An arginine in a surface loop stands out at this site on a bacterial cupin type-2 domain-containing protein, where both chains of an antibody Fv converge on it. All structures and binding outcomes here are computed predictions, and none is measured in an assay.

Target sequence: MEPHLFRIKPGGGSGASYSHEGEEFLHVLRGNFEIWLDAKEHYHLKPGDSLYFESSTPHRWKNPGRTQTWLLWINTPPTF

Starting Fv sequence: VH: QVQLVQSGAEVKKPGASVKVSCKASGYTFTDALNVWVRQAPGQGLEWMGDLNLEDGLKFYSENFKGRVTMTRDTSTSTVYMELSSLRSEDTAVYYCARASLDNEAAAHWGQGTLVTVSS VL: DIQMTQSPSSLSASVGDRVTITCQASQDITDYLSWYQQKPGKAPKLLIYYADSLEDGVPSRFSGSGSGQDYTLTISSLQPEDFATYYCLQGYGTRVTFGQGTKLEIK

Numbering runs sequentially along each chain rather than by an antibody scheme. The arginine is target R66, in the loop from P64 to T67. Each mutant is built on and compared with the baseline, the best design so far.

## Mutant 1

The predicted affinity class for Y to A at light position 50 is compromised. In CDR-L2, the tyrosine hydrogen-bonds to target N32 and lies against N32, H44 and K46. Alanine only grazes K46, so the lost ring and hydroxyl probably account for the decline.

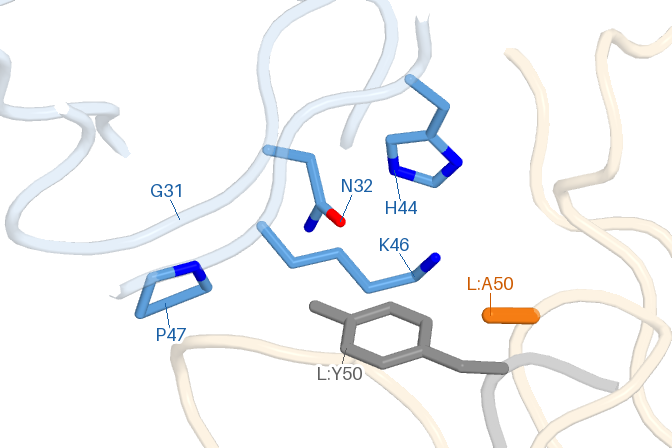
Light Y to A at position 50 near target N32, H44 and K46, with the old side chain gray, the new one orange and target residues blue. These views use one predicted model apiece and draw its polar contacts as dashes; the text counts only contacts that most of the models share.

## Mutant 2

For E to Y at heavy position 104, the computed call is that binding is sharply down. This CDR-H3 glutamate rests on target G65, R66 and T67, forms a salt bridge with R66, and hydrogen-bonds to T67 and the loop backbone. The mutant has no reliable pose, plausibly because a bulky, neutral ring cannot reproduce that network.

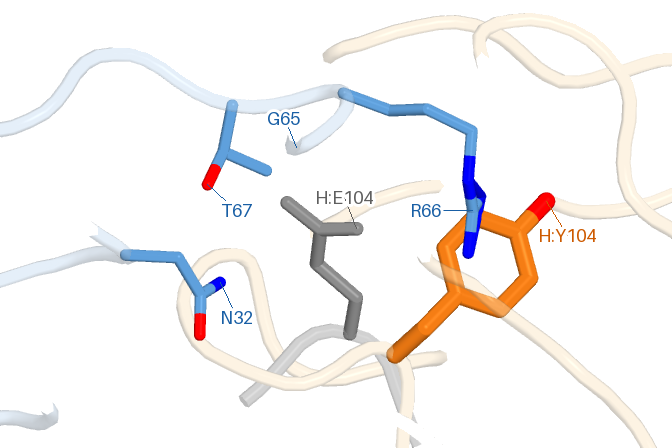
Heavy E to Y at position 104, overlaid on the baseline pose beside target G65, R66 and T67.

## Mutant 3

With L to Y applied at heavy position 33, predicted binding is reduced. The CDR-H1 leucine packs against target T67. Tyrosine keeps that contact and adds packing and a hydrogen bond with R66, but heavy D50 stops packing there. The larger ring may disturb the fit around the arginine.

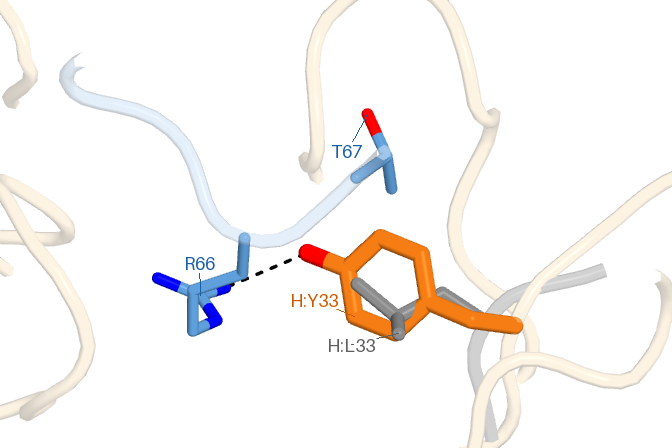
Heavy L to Y at position 33 beside target R66 and T67.

## Mutant 4

With Y to V at light position 50, the modelled complex seems far more loosely bound. No dependable pose emerges. Like alanine, valine lacks tyrosine's hydroxyl for target N32 and its broad face for H44 and K46. The contacts do not explain why it fares worse than alanine.

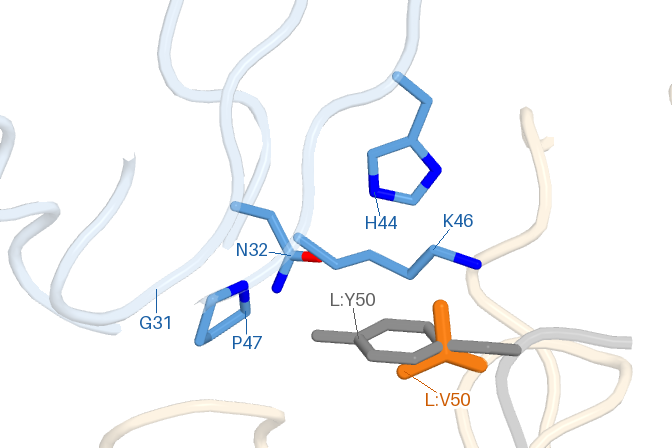
Light Y to V at position 50 near target N32, H44 and K46.

## Mutant 5

Here N to Y at heavy position 52, with G to M at light position 93, greatly lowers predicted binding. In the baseline, the CDR-H2 asparagine skims target R66 and T67, and the CDR-L3 glycine makes a backbone hydrogen bond with P64. The mutant cannot be placed with confidence. Either enlargement could crowd the loop.

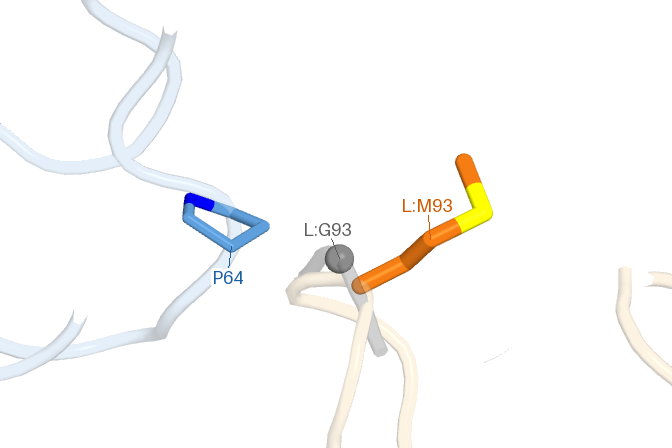
Light G to M at position 93, overlaid on the baseline pose beside target P64.

## Mutant 6

Should the binder carry L to Y at heavy position 101 and T to I at light position 94, its affinity is expected to fall steeply. The CDR-H3 leucine packs against target R30 and T67 and bonds to T67 through its backbone, while the CDR-L3 threonine only brushes P64 and R66. No trustworthy pose results, and neither substitution can be singled out.

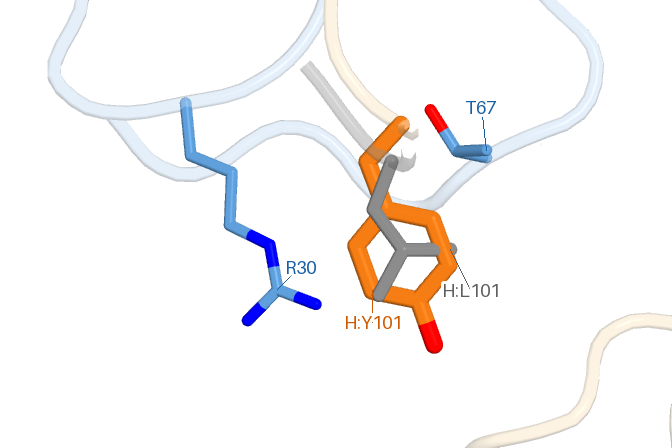
Heavy L to Y at position 101 beside target R30 and T67.

## Mutant 7

For F to R at heavy position 59, predicted affinity is compromised. The CDR-H2 phenylalanine lies against target P10 and R66. Arginine gives up P10 and brings a positive charge close to R66, while heavy E104 trades its hydrogen bonds with T67 for one with N32. Lost packing and repulsion may both contribute.

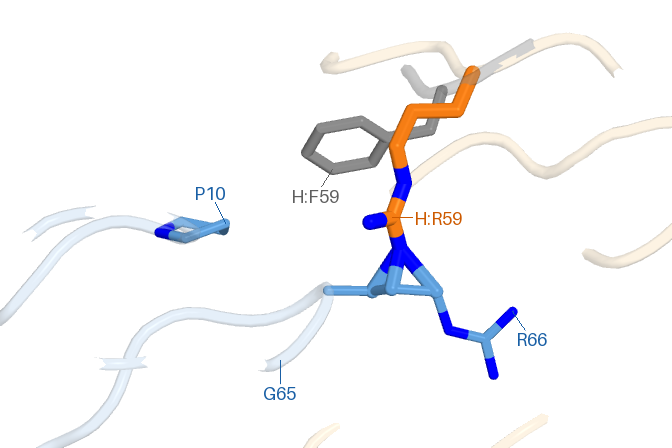
Heavy F to R at position 59 near target P10 and R66.

## Mutant 8

The computed call for L to P at heavy position 101, with G to L at light position 93, is that binding is down. Proline keeps the contacts with target T67 but loses R30, which forms a salt bridge with heavy D31. Leucine retains the backbone bond to P64 and adds packing there. These contacts leave the decline largely unexplained.

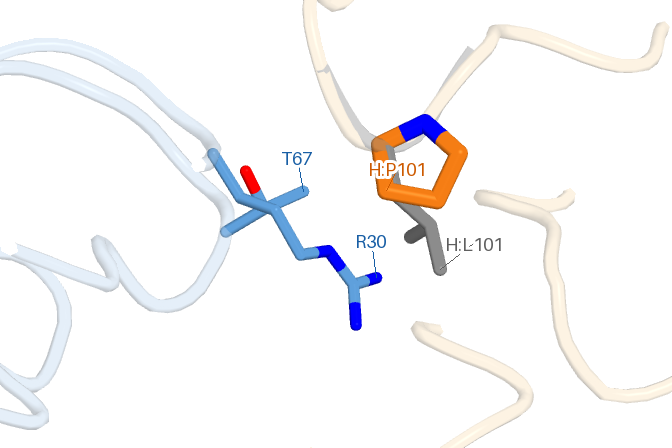
Heavy L to P at position 101 beside target R30 and T67.

## Mutant 9

With D to E at heavy position 102 and Y to L at light position 92, binding is predicted to be reduced. In CDR-H3, glutamate packs against target R30, which aspartate only grazes. In CDR-L3, leucine loses tyrosine's hydrogen bonds to E34 and K62 and most of its packing on E34 and P64. That loss is the likelier cause, although the pairing prevents a firm assignment.

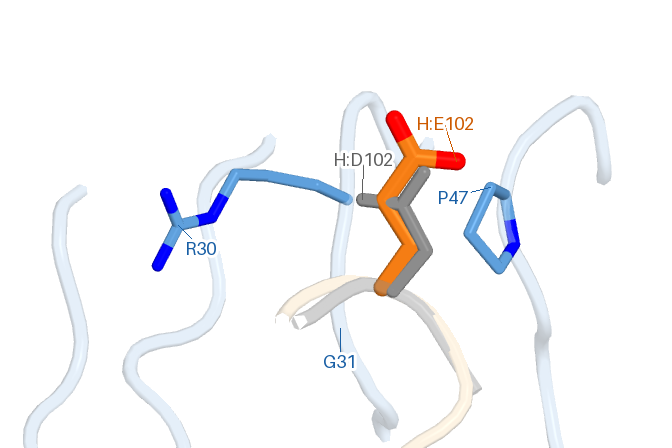
Heavy D to E at position 102 near target R30, G31 and P47.

## Mutant 10

With D to G at heavy position 50 and D to L at heavy position 102, the modelled complex seems about as tightly bound. Glycine removes a CDR-H2 salt bridge to target R66. Leucine packs against R30 and makes a backbone hydrogen bond with G31, so gains may offset losses. Neither substitution is kept.

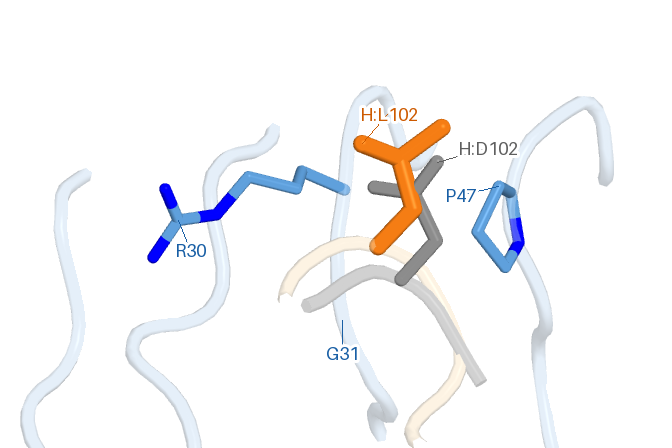
Heavy D to L at position 102 near target R30, G31 and P47.

## Mutant 11

Here T to S at light position 30, with Y to M at light position 32, raises predicted binding. In CDR-L1, serine gives up threonine's packing on target H42, keeps the backbone bond to H44, and adds hydrogen bonds to E34 and H44. Methionine loses tyrosine's hydrogen bond to H44 but still packs against N32, H44 and P64. The slimmer pair may settle better against the strands, though credit cannot be divided. Both substitutions enter the baseline.

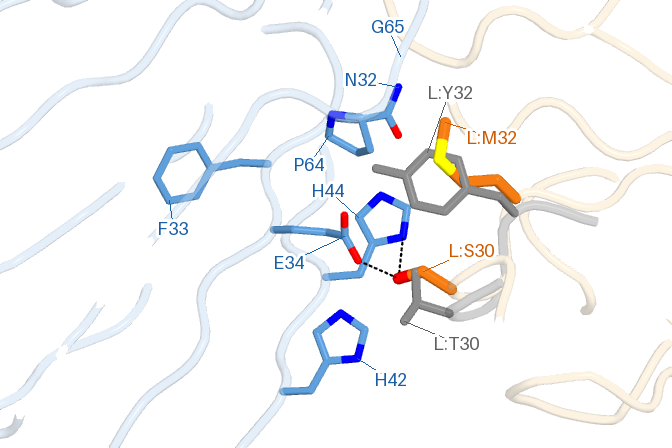
Light T to S at position 30 and Y to M at position 32 near target N32, E34, H42, H44 and P64.

## Mutant 12

Should the binder carry T to D at light position 94, its affinity is expected to rise. Both side chains merely brush target R66, so direct contact does not explain the gain, although a negative charge nearby may help. Heavy D102 gains a hydrogen bond to the G31 backbone, and the light G91 backbone gains one to R66. Heavy L101 leaves R30, and light S30 loses its side-chain bond to H44. This mutant becomes the baseline.

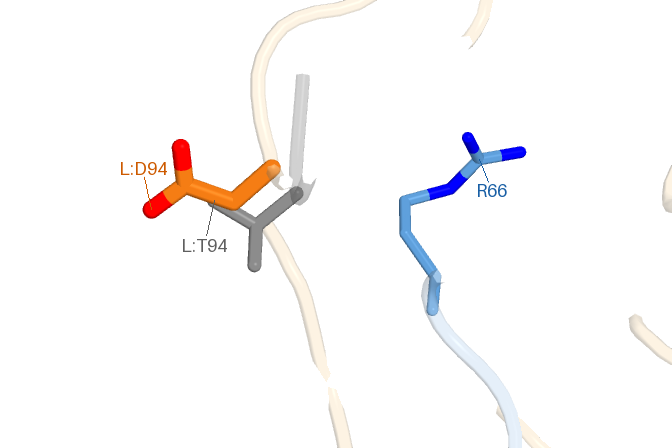
Light T to D at position 94 beside target R66.

## Mutant 13

The predicted affinity class for F to E at heavy position 59 is severely compromised. Glutamate makes no lasting target contact, despite a charge complementary to R66, and heavy D102 loses its hold on G31, N32 and P47. Since arginine also fares poorly, the position appears to need a nonpolar face against P10 and R66.

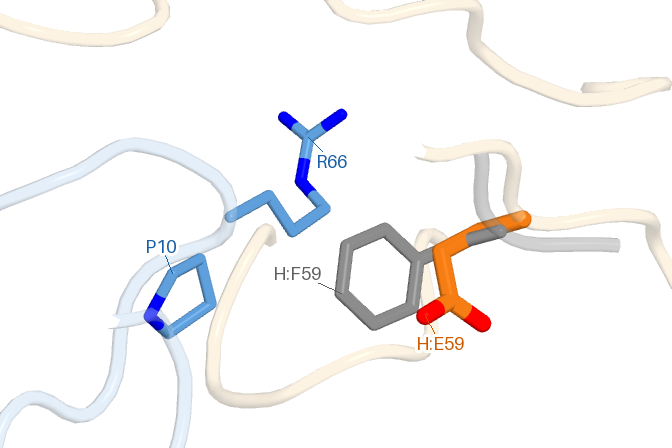
Heavy F to E at position 59 near target P10 and R66.

## Mutant 14

For E to D at heavy position 54, with D to W at light position 94, the computed call is that binding is sharply down. The shorter CDR-H2 acid loses the salt bridge to target R30, presumably for lack of reach. Tryptophan removes a negative charge near R66 and still only skims it. Either substitution could be responsible.

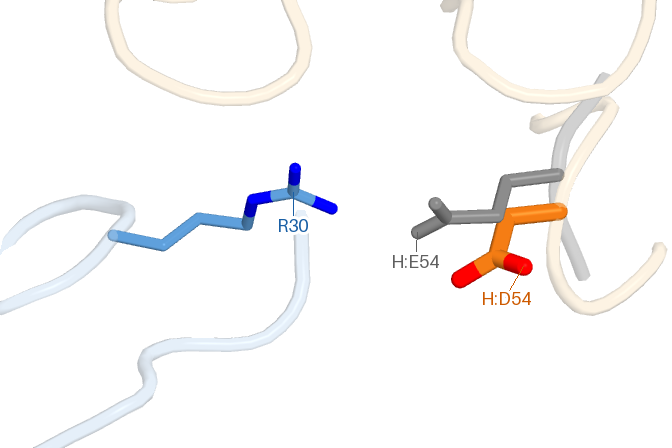
Heavy E to D at position 54 beside target R30.

## Mutant 15

With G to Q applied at light position 91, predicted binding is roughly maintained. The CDR-L3 backbone bond to target R66 disappears, as does a bond from heavy E104 to T67, and glutamine only brushes P64 and R66. The contacts do not show why these losses are tolerated. Glycine stays.

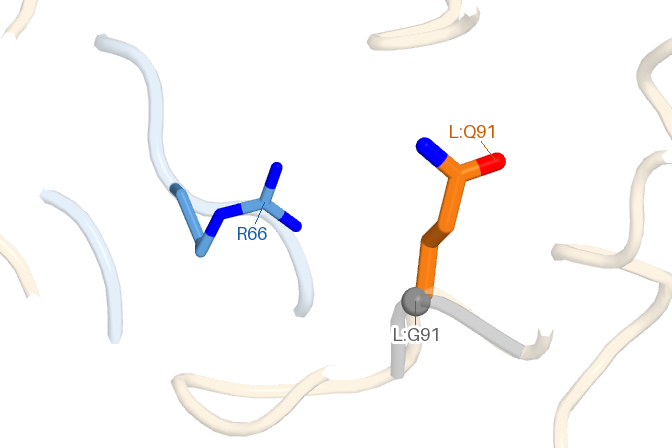
Light G to Q at position 91 beside target R66.

## Mutant 16

With D to A at light position 31, the modelled complex seems more loosely bound. The CDR-L1 aspartate only grazes target H44 and K46, and alanine has no stable contact. The bonds from heavy D102 to G31 and light G91 to R66 also vanish. The acid may help position the Fv through attraction to K46.

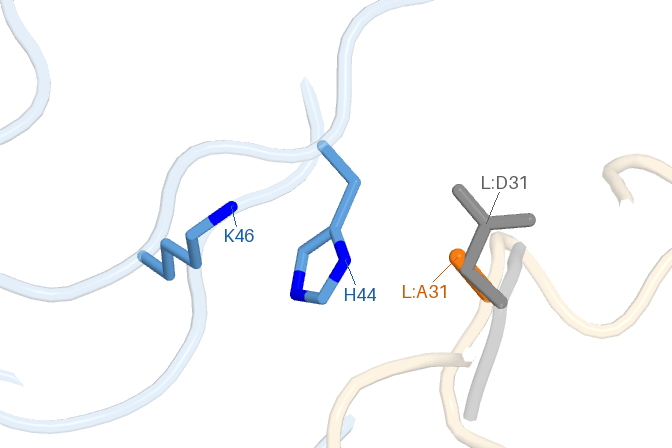
Light D to A at position 31 near target H44 and K46.

## Mutant 17

Here L to N at heavy position 101, with S to H at light position 30, greatly lowers predicted binding. Asparagine keeps the contacts with target T67 and also reaches R30. Histidine exchanges serine's hydrogen bond to E34 for one to H42, while heavy D102 loses its bonds to G31 and N32. The new contacts apparently fail to compensate, but neither substitution is tested alone.

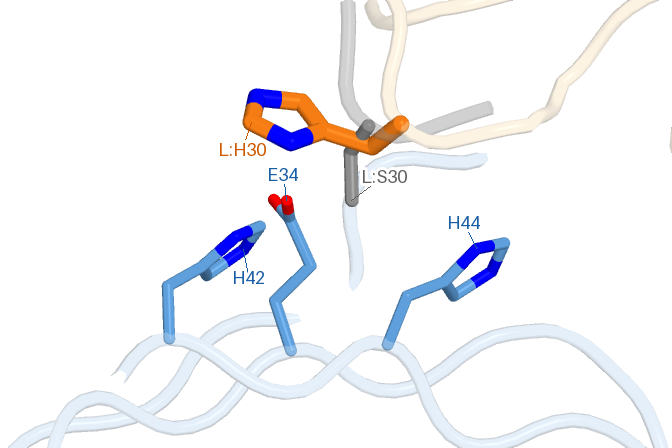
Light S to H at position 30 near target E34, H42 and H44.

## Mutant 18

Should the binder carry Y to D at light position 92, its affinity is expected to fall steeply. Tyrosine hydrogen-bonds to target E34 and K62 and packs against both and P64. Aspartate yields no credible pose. Like leucine, it lacks the ring and hydroxyl, and it may also repel E34.

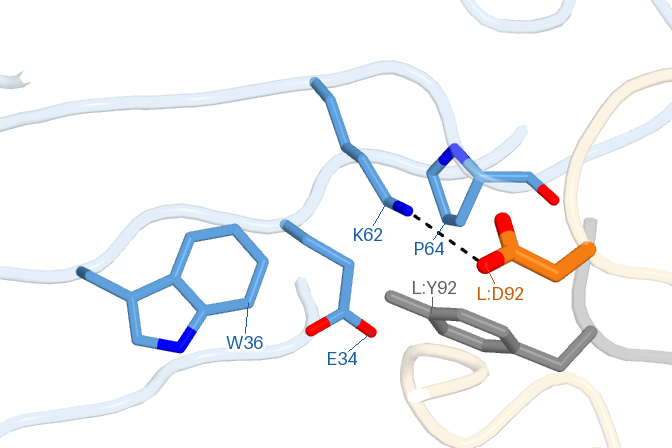
Light Y to D at position 92 near target E34, W36, K62 and P64.

## Final design

The best design is mutant 12, which carries T to S at light position 30, Y to M at light position 32 and T to D at light position 94. It is predicted to bind far better than the starting Fv, with a confidently modelled interface.

Final Fv sequence: VH: QVQLVQSGAEVKKPGASVKVSCKASGYTFTDALNVWVRQAPGQGLEWMGDLNLEDGLKFYSENFKGRVTMTRDTSTSTVYMELSSLRSEDTAVYYCARASLDNEAAAHWGQGTLVTVSS VL: DIQMTQSPSSLSASVGDRVTITCQASQDISDMLSWYQQKPGKAPKLLIYYADSLEDGVPSRFSGSGSGQDYTLTISSLQPEDFATYYCLQGYGDRVTFGQGTKLEIK

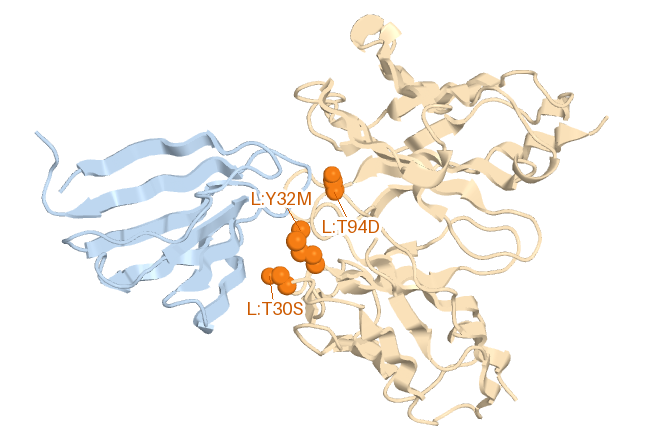
The final complex, with the target pale blue, the binder pale orange and side chains that differ from the start as orange spheres.

Around target R66 and T67, the predictions favor glutamate at heavy 104, a compact leucine at heavy 33 and phenylalanine at heavy 59, which also covers P10. An acid at light 94 helps, whereas the heavy D50 salt bridge appears dispensable when heavy 102 is leucine. Toward the strands, they favor tyrosine at light 92 for target E34 and K62, tyrosine at light 50 for N32, H44 and K46, and serine, aspartate and methionine at light 30, 31 and 32. Paired substitutions more tentatively support leucine at heavy 101 and a glutamate at heavy 54 long enough to reach target R30.

The predictions disfavor tyrosine at heavy 33 or 104, either charge at heavy 59, and smaller replacements for the tyrosines at light 50 and 92. Additional contacts do not by themselves improve predicted binding when existing ones are displaced.